Side-chain changes in a minibinder against a Croceimicrobium thioredoxin family protein

The binder covered a surface of this Croceimicrobium thioredoxin family protein made of loops and adjoining stretches of helix, where charged side chains lie beside nonpolar ones. The starting design, a minibinder of 79 residues, met this surface with its second and third helices. All structures and outcomes described here were predicted computationally, and none was measured.

Target sequence: METLEFWYFYQDDCGICHALWPKVEQLLQNKFPHIKVQRLDARQHRELAGQHRMLAVPGLLFFVEGREHFRANGLVTMSELEAKLSPAYEAYFGDLNN

Starting design: SRKEKKAEEFKERLRKRLKRLEKKYKKEGLEDDPRAKHVLHNIRFALENAEYYFKFLPEDGAEEEVKKLEKMLDEIEAQ

Predicted starting complex, target first:
């Protein structure tokens, strides 16, 4: 299991899921390259979505050492997402930016 | 089973919630509002997946789980 992990639950018929993903992907690639990222089709992962009480898509989950640190079940700004991910990322990978 | 009955009861509450919201949004002229449409989409998502919220719970955990899920749905509705 990776130290930092980010899950993005979506469905094919979720317009907001498709519109938001490019922004999330760009943020993760540019500022958080060491976070393990999984895009999860909620219809193909119903048990996993159920276990994590995913009641909405897009569903965003951020795990630190296998423990949930943050979730969003709706619209989130990239500024909010960055603010939520940065403390853990700096703690675990901050030295790699030098 | 008891969990299956709770899952069916939860589904019925979701159907009632969906109908209530559809009527409300129509009355308020919000049928085409993107935020209202997103709320309805998410209630339908929860309905589609309802049994999976209970599948791995012990039988005596289902009543507390329903309360938790209803609170989370209220929060989604309020967004």
């Amino acid at each position: 299991m990776e130290t930092l992990e980010f899950w993005y639950f979506y469905q094919d018929d979720c317009g907001i899921c498709h519109a938001l993903w490019p922004k999330v992907e760009q943020l993760l690639q540019n500022k958080f390259p060491h976070i393990k990222v999984q895009r999860l089709d909620a219809r193909q992962h119903r048990e996993l979505a159920g276990q994590h009480r995913m009641l909405a898509v897009p569903g965003l989950l951020f795990f630190v050492e296998g423990r949930e640190h943050f979730r969003a079940n709706g619209l989130v700004t990239m500024s909010e997402l960055e603010a939520k991910l940065s403390p853990a990322y700096e703690a675990y990978f901050g030295d790699l930016n030098n | 089973s008891r969990k299956e009955k709770k899952a069916e009861e939860f589904k019925e509450r979701l159907r009632k919630r969906l109908k209530r919201l559809e009527k409300k949004y129509k009355k308020e002229g919000l049928e085409d509002d993107p935020r209202a449409k997103h709320v309805l989409h998410n209630i339908r998502f929860a309905l589609e997946n309802a049994e999976y919220y209970f599948k791995f719970l012990p039988e005596d955990g289902a009543e507390e789980e329903v309360k938790k899920l209803e609170k989370m749905l209220d929060e989604i509705e309020a967004q």

1. Y53L, in the binder's second helix, scored above the starting design and was carried forward. The tyrosine had lain against target G50, R53, M54 and L55 and hydrogen-bonded to the M54 backbone, whereas leucine kept only R53 and L55. Binder F10 and A46 now also reached target L55, and binder L57 reached target R53, although binder N49 and K55 lost polar links. The smaller side chain may have let its neighbours pack more closely.

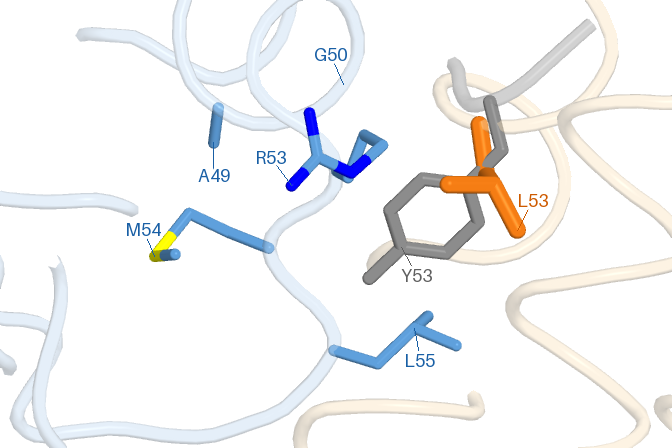
Y53L beside target G50, R53, M54 and L55, with the old side chain gray, the new one orange and target residues blue. The close-ups each come from a single predicted structure, whose polar contacts are dashed; only those that persist from model to model count as bonds in the text.

2. E48N scored far below the best design so far. The glutamate, on the second helix, had formed salt bridges with target R43 and R46 and a hydrogen bond with target Q11. With the shorter, neutral asparagine, no reliable complex was predicted, suggesting that the arginines need an acidic partner.

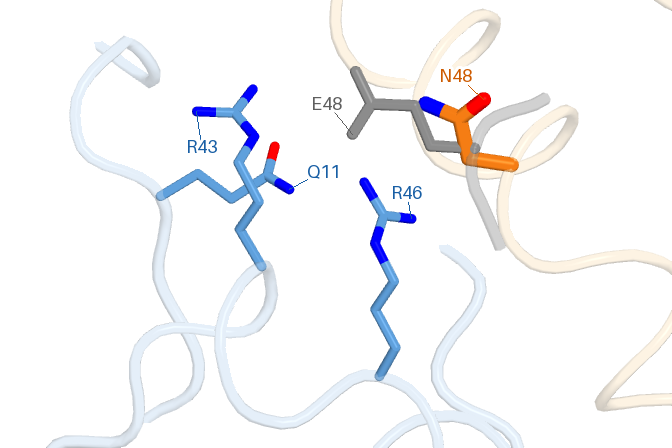
E48N with target Q11, R43 and R46.

3. With R15K, the variant scored above the best design so far and replaced it. Neither arginine nor lysine at this first-helix position touched the target consistently, so the contacts do not explain the gain.

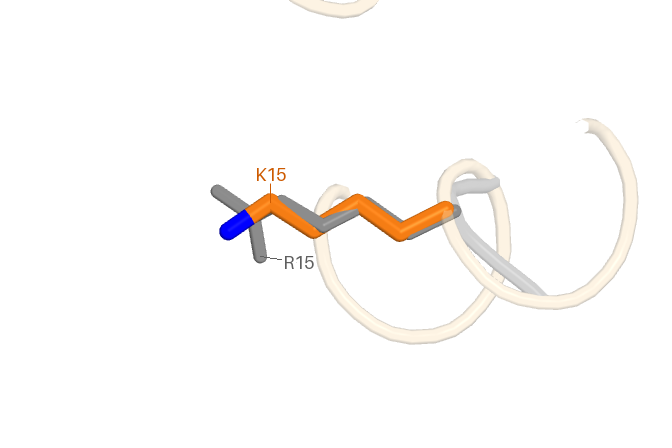
R15K, with no target residue near enough to be drawn.

4. N42L produced a variant that scored far below the best design so far. From the second helix, the asparagine had rested on target A56 and hydrogen-bonded to the backbone of target V57. Leucine is similar in size but cannot make that bond, which may be why the binder's placement became uncertain.

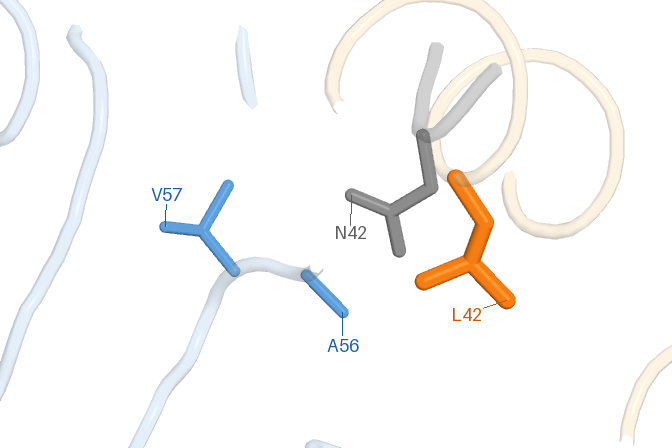
N42L next to target A56 and V57.

5. A46L/F56V, both in the second helix, scored far below the best design so far. The alanine had touched target L55, and the phenylalanine had covered target E47 and Q51. The variant had no dependable binding geometry. Leucine might have crowded a tight space, or valine left a gap, but the effects could not be separated.

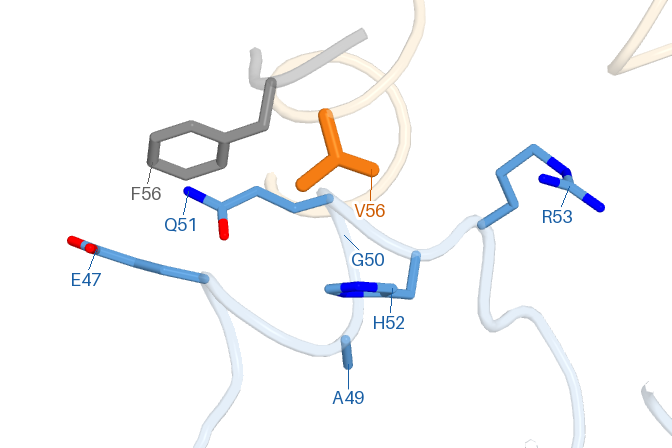
F56V near target E47, G50 and Q51, with the variant laid onto the earlier design's pose.

6. The third-helix change L69P scored below the best design so far. Proline still touched target L55, as leucine had, but binder F10 lost that same residue and binder E48 lost its hydrogen bond to target Q11. Proline lacks the backbone NH that a helix uses for hydrogen bonding, so a distortion may have spread across the interface.

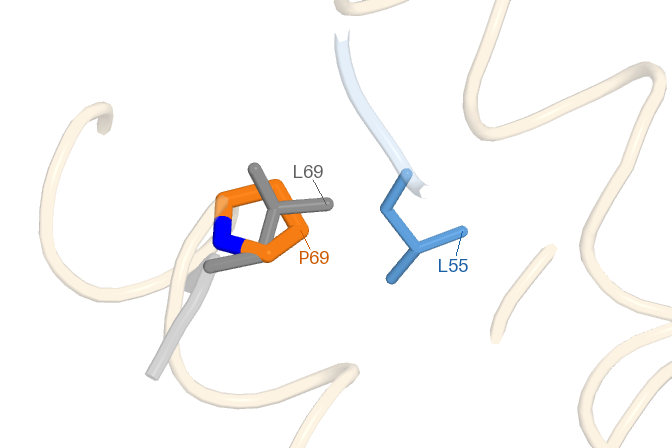
L69P beside target L55.

7. Together, F45A/F56Y scored far below the best design so far. Binder F45, in the middle of the second helix, had spanned target Q11, A42 and M54 through V57, and alanine retained only A56. The new tyrosine lay against target R46, E47 and G50, while binder H38 and H41 shifted their contacts. Removing the central ring is the likelier cause, although neither change was tested alone.

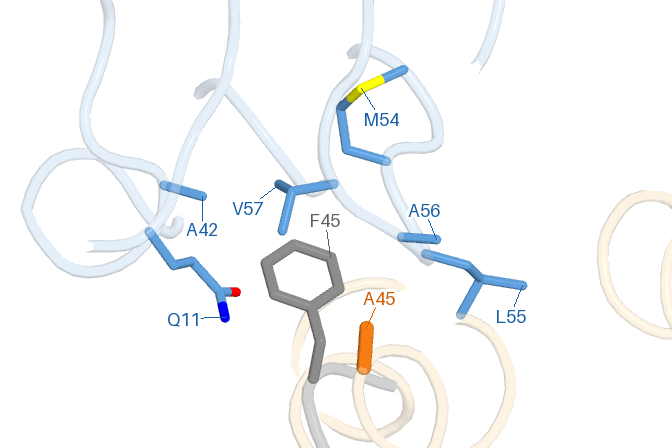
F45A among target Q11, A42, M54, L55, A56 and V57.

8. F45V/L57D scored far below the best design so far. Valine replaced the broadly packed ring, and aspartate replaced a loop leucine that had leaned on target Q51 and R53. The complex could no longer be modelled with confidence. Both changes removed nonpolar surface, and either could have been responsible.

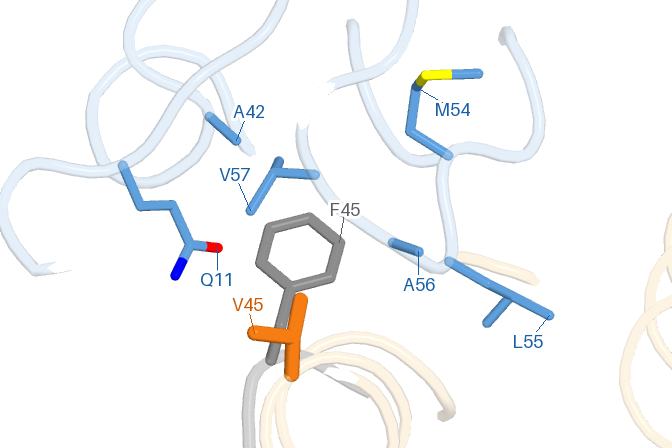
F45V facing target Q11, A42 and M54 through V57.

9. The variant with E48I scored far below the best design so far. Isoleucine can neither pair with target R43 and R46 nor hydrogen-bond to target Q11, and no convincing bound arrangement emerged. As with asparagine, the missing negative charge probably mattered.

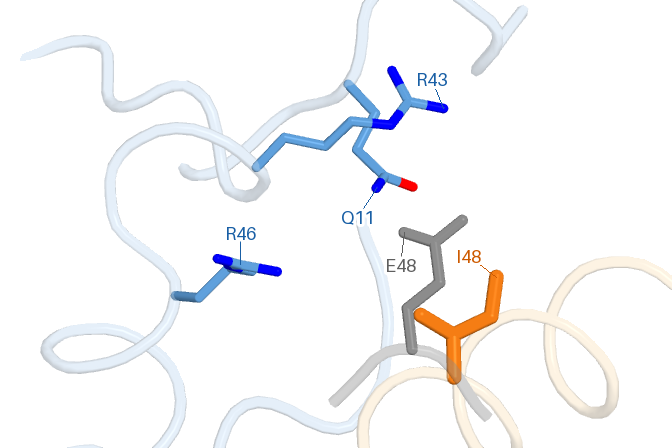
E48I alongside target Q11, R43 and R46.

10. E48D scored below the best design so far, though by less than the neutral replacements had. Aspartate kept the charge but, being one methylene shorter, only grazed target R46 and made neither the salt bridges nor the bond to target Q11. The position therefore appeared to need reach as well as charge.

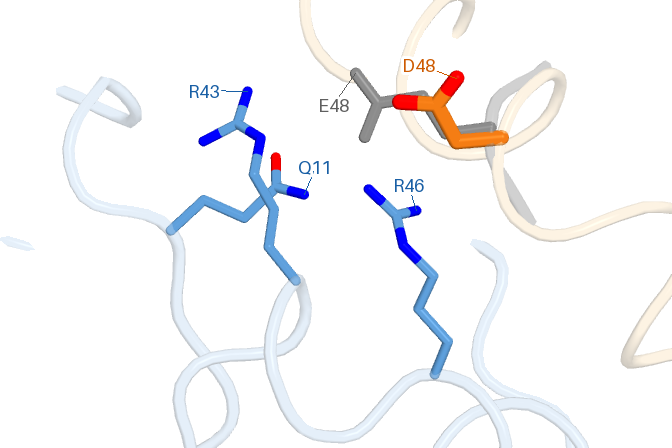
E48D opposite target Q11, R43 and R46.

11. H41F scored about level with the best design so far and was not kept. The second-helix histidine had hydrogen-bonded to target Q11 and rested on target D13 and C14. Phenylalanine gave up the bond, kept the packing and added target V57. Elsewhere, binder K55 gained a salt bridge with target E47 while binder E48 lost its bond to target Q11, so gains and losses may have cancelled.

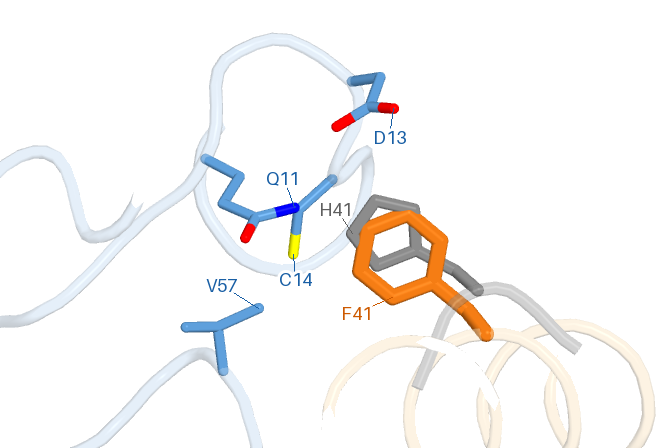
H41F with target Q11, D13, C14 and V57.

12. In the third helix, E65H scored far below the best design so far. The glutamate had formed a salt bridge with target R53. Histidine still lay against that arginine, hydrogen-bonded to its backbone and reached target L55, but these contacts apparently could not replace the charge pair.

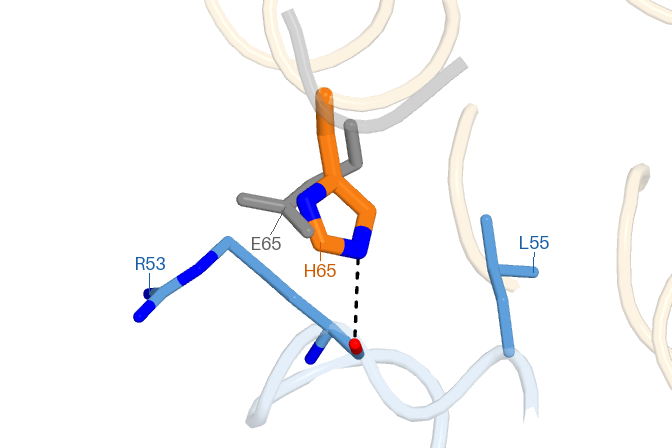
E65H beside target R53 and L55.

13. P34I/N49Q, both in the second helix, scored above the best design so far, and both changes were carried forward. Isoleucine packed against target I16, where proline had made no lasting contact. Asparagine had only brushed target R46, A49 and M54, whereas the longer glutamine hydrogen-bonded to the R46 backbone. Either new contact could have helped, as could removing a proline from the helix.

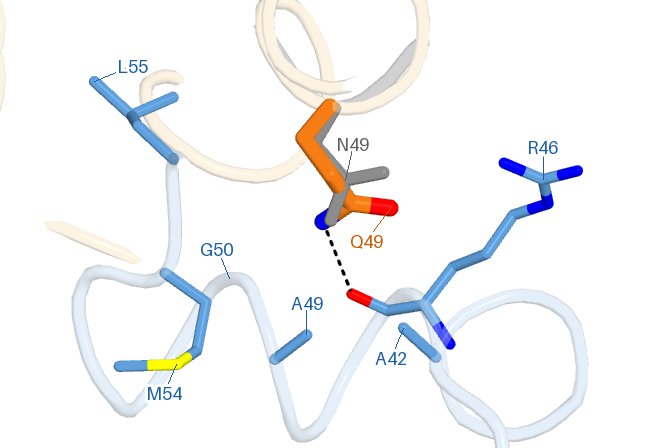
N49Q near target R46, A49 and M54.

14. F45L/E48H scored far below the best design so far. The pair removed both the ring spanning target Q11, A42 and M54 through V57 and the acid paired with target R43 and R46, leaving the binder without a reliable position. Because other changes to E48 had been costly alone, this said little about leucine at binder position 45.

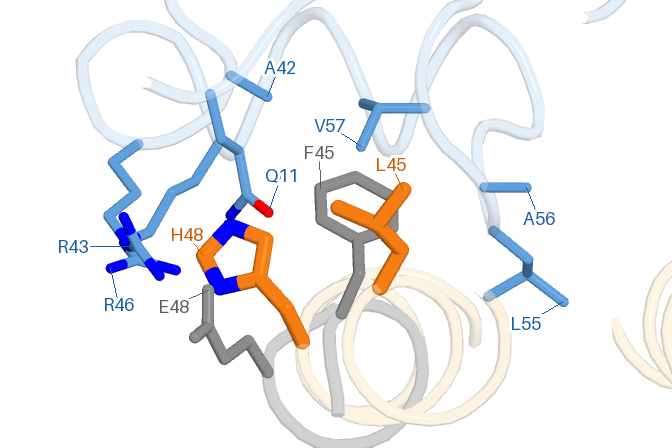
F45L/E48H near target Q11, R43, R46 and L55 through V57, with the variant laid onto the earlier design's pose.

15. With H38L, the design scored far below the best design so far. The second-helix histidine had touched target I16 and hydrogen-bonded to the backbone of target V57. Leucine kept I16 and added target L75 but lost the bond. Together with N42L, this suggested that the backbone at target V57 needs polar partners.

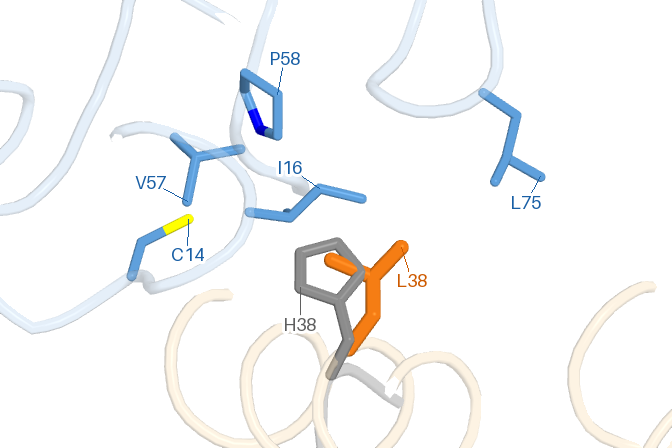
H38L among target I16, V57 and L75.

16. I34V scored roughly the same as the best design so far, which kept its isoleucine. Both side chains packed against target I16, so the extra carbon of isoleucine seemed to matter little.

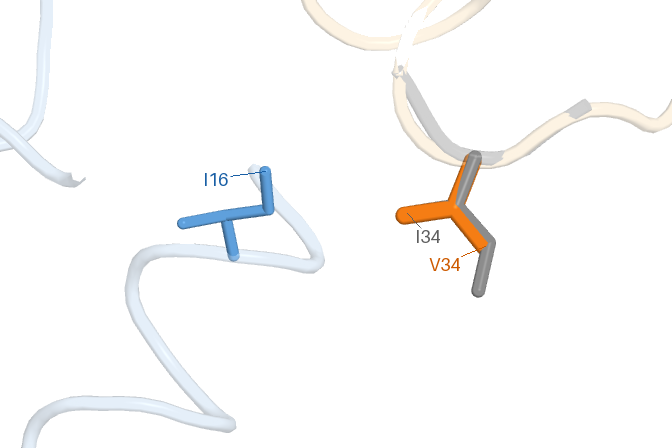
I34V next to target I16.

17. H41Q/F56N scored below the best design so far. Glutamine kept the contact with target C14 but lost target Q11 and D13. Asparagine hydrogen-bonded to target E47 and touched target G50 and Q51. Binder K55 gained a salt bridge with target E47, while binder H38 lost its bond to the target V57 backbone. That loss, or the removal of either ring, may have outweighed the new polar contacts.

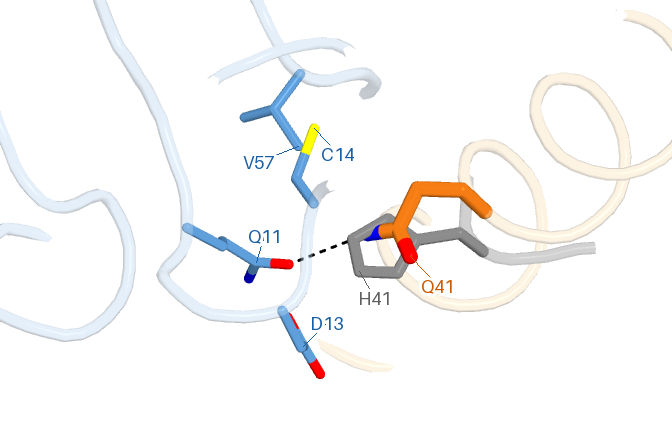
H41Q with target Q11, D13, C14 and V57.

The best design overall was variant 13, carrying R15K/P34I/N49Q/Y53L. It scored far above the starting design, and its interface was predicted with confidence.

Final design: SRKEKKAEEFKERLKKRLKRLEKKYKKEGLEDDIRAKHVLHNIRFALEQAEYLFKFLPEDGAEEEVKKLEKMLDEIEAQ

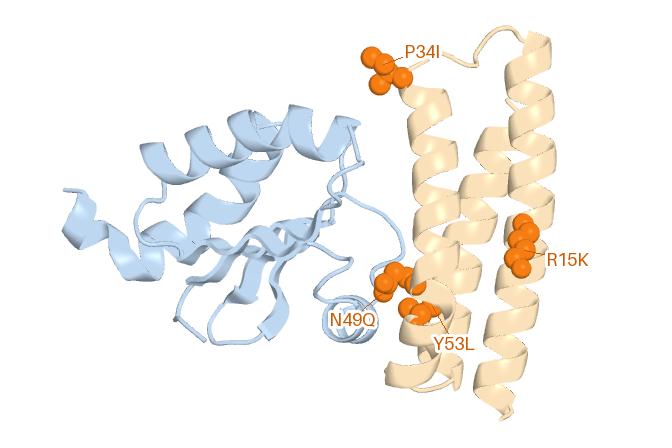
The final complex, with the target pale blue, the binder pale orange and the side chains that differ from the start as orange spheres.

For this target, the predictions favored an interface carried by the binder's second helix and supported by its third. Glutamate was preferred at binder position 48, facing target R43 and R46, and at 65, facing target R53. Hydrogen-bonding side chains, histidine at binder position 38 and asparagine at 42, suited the target V57 backbone. Phenylalanine at binder position 45 covered the centre of the site, though its importance was inferred only from paired changes, as was that of binder F56.

Around this core, the predictions favored leucine at binder positions 53 and 69 against target L55, and isoleucine or valine at 34 against target I16, together with glutamine at 49. Either histidine or phenylalanine served at binder position 41. They argued against neutralizing either glutamate, shortening binder E48, replacing the partners of the target V57 backbone with leucine, putting proline at binder position 69 and, less certainly, shrinking binder F45.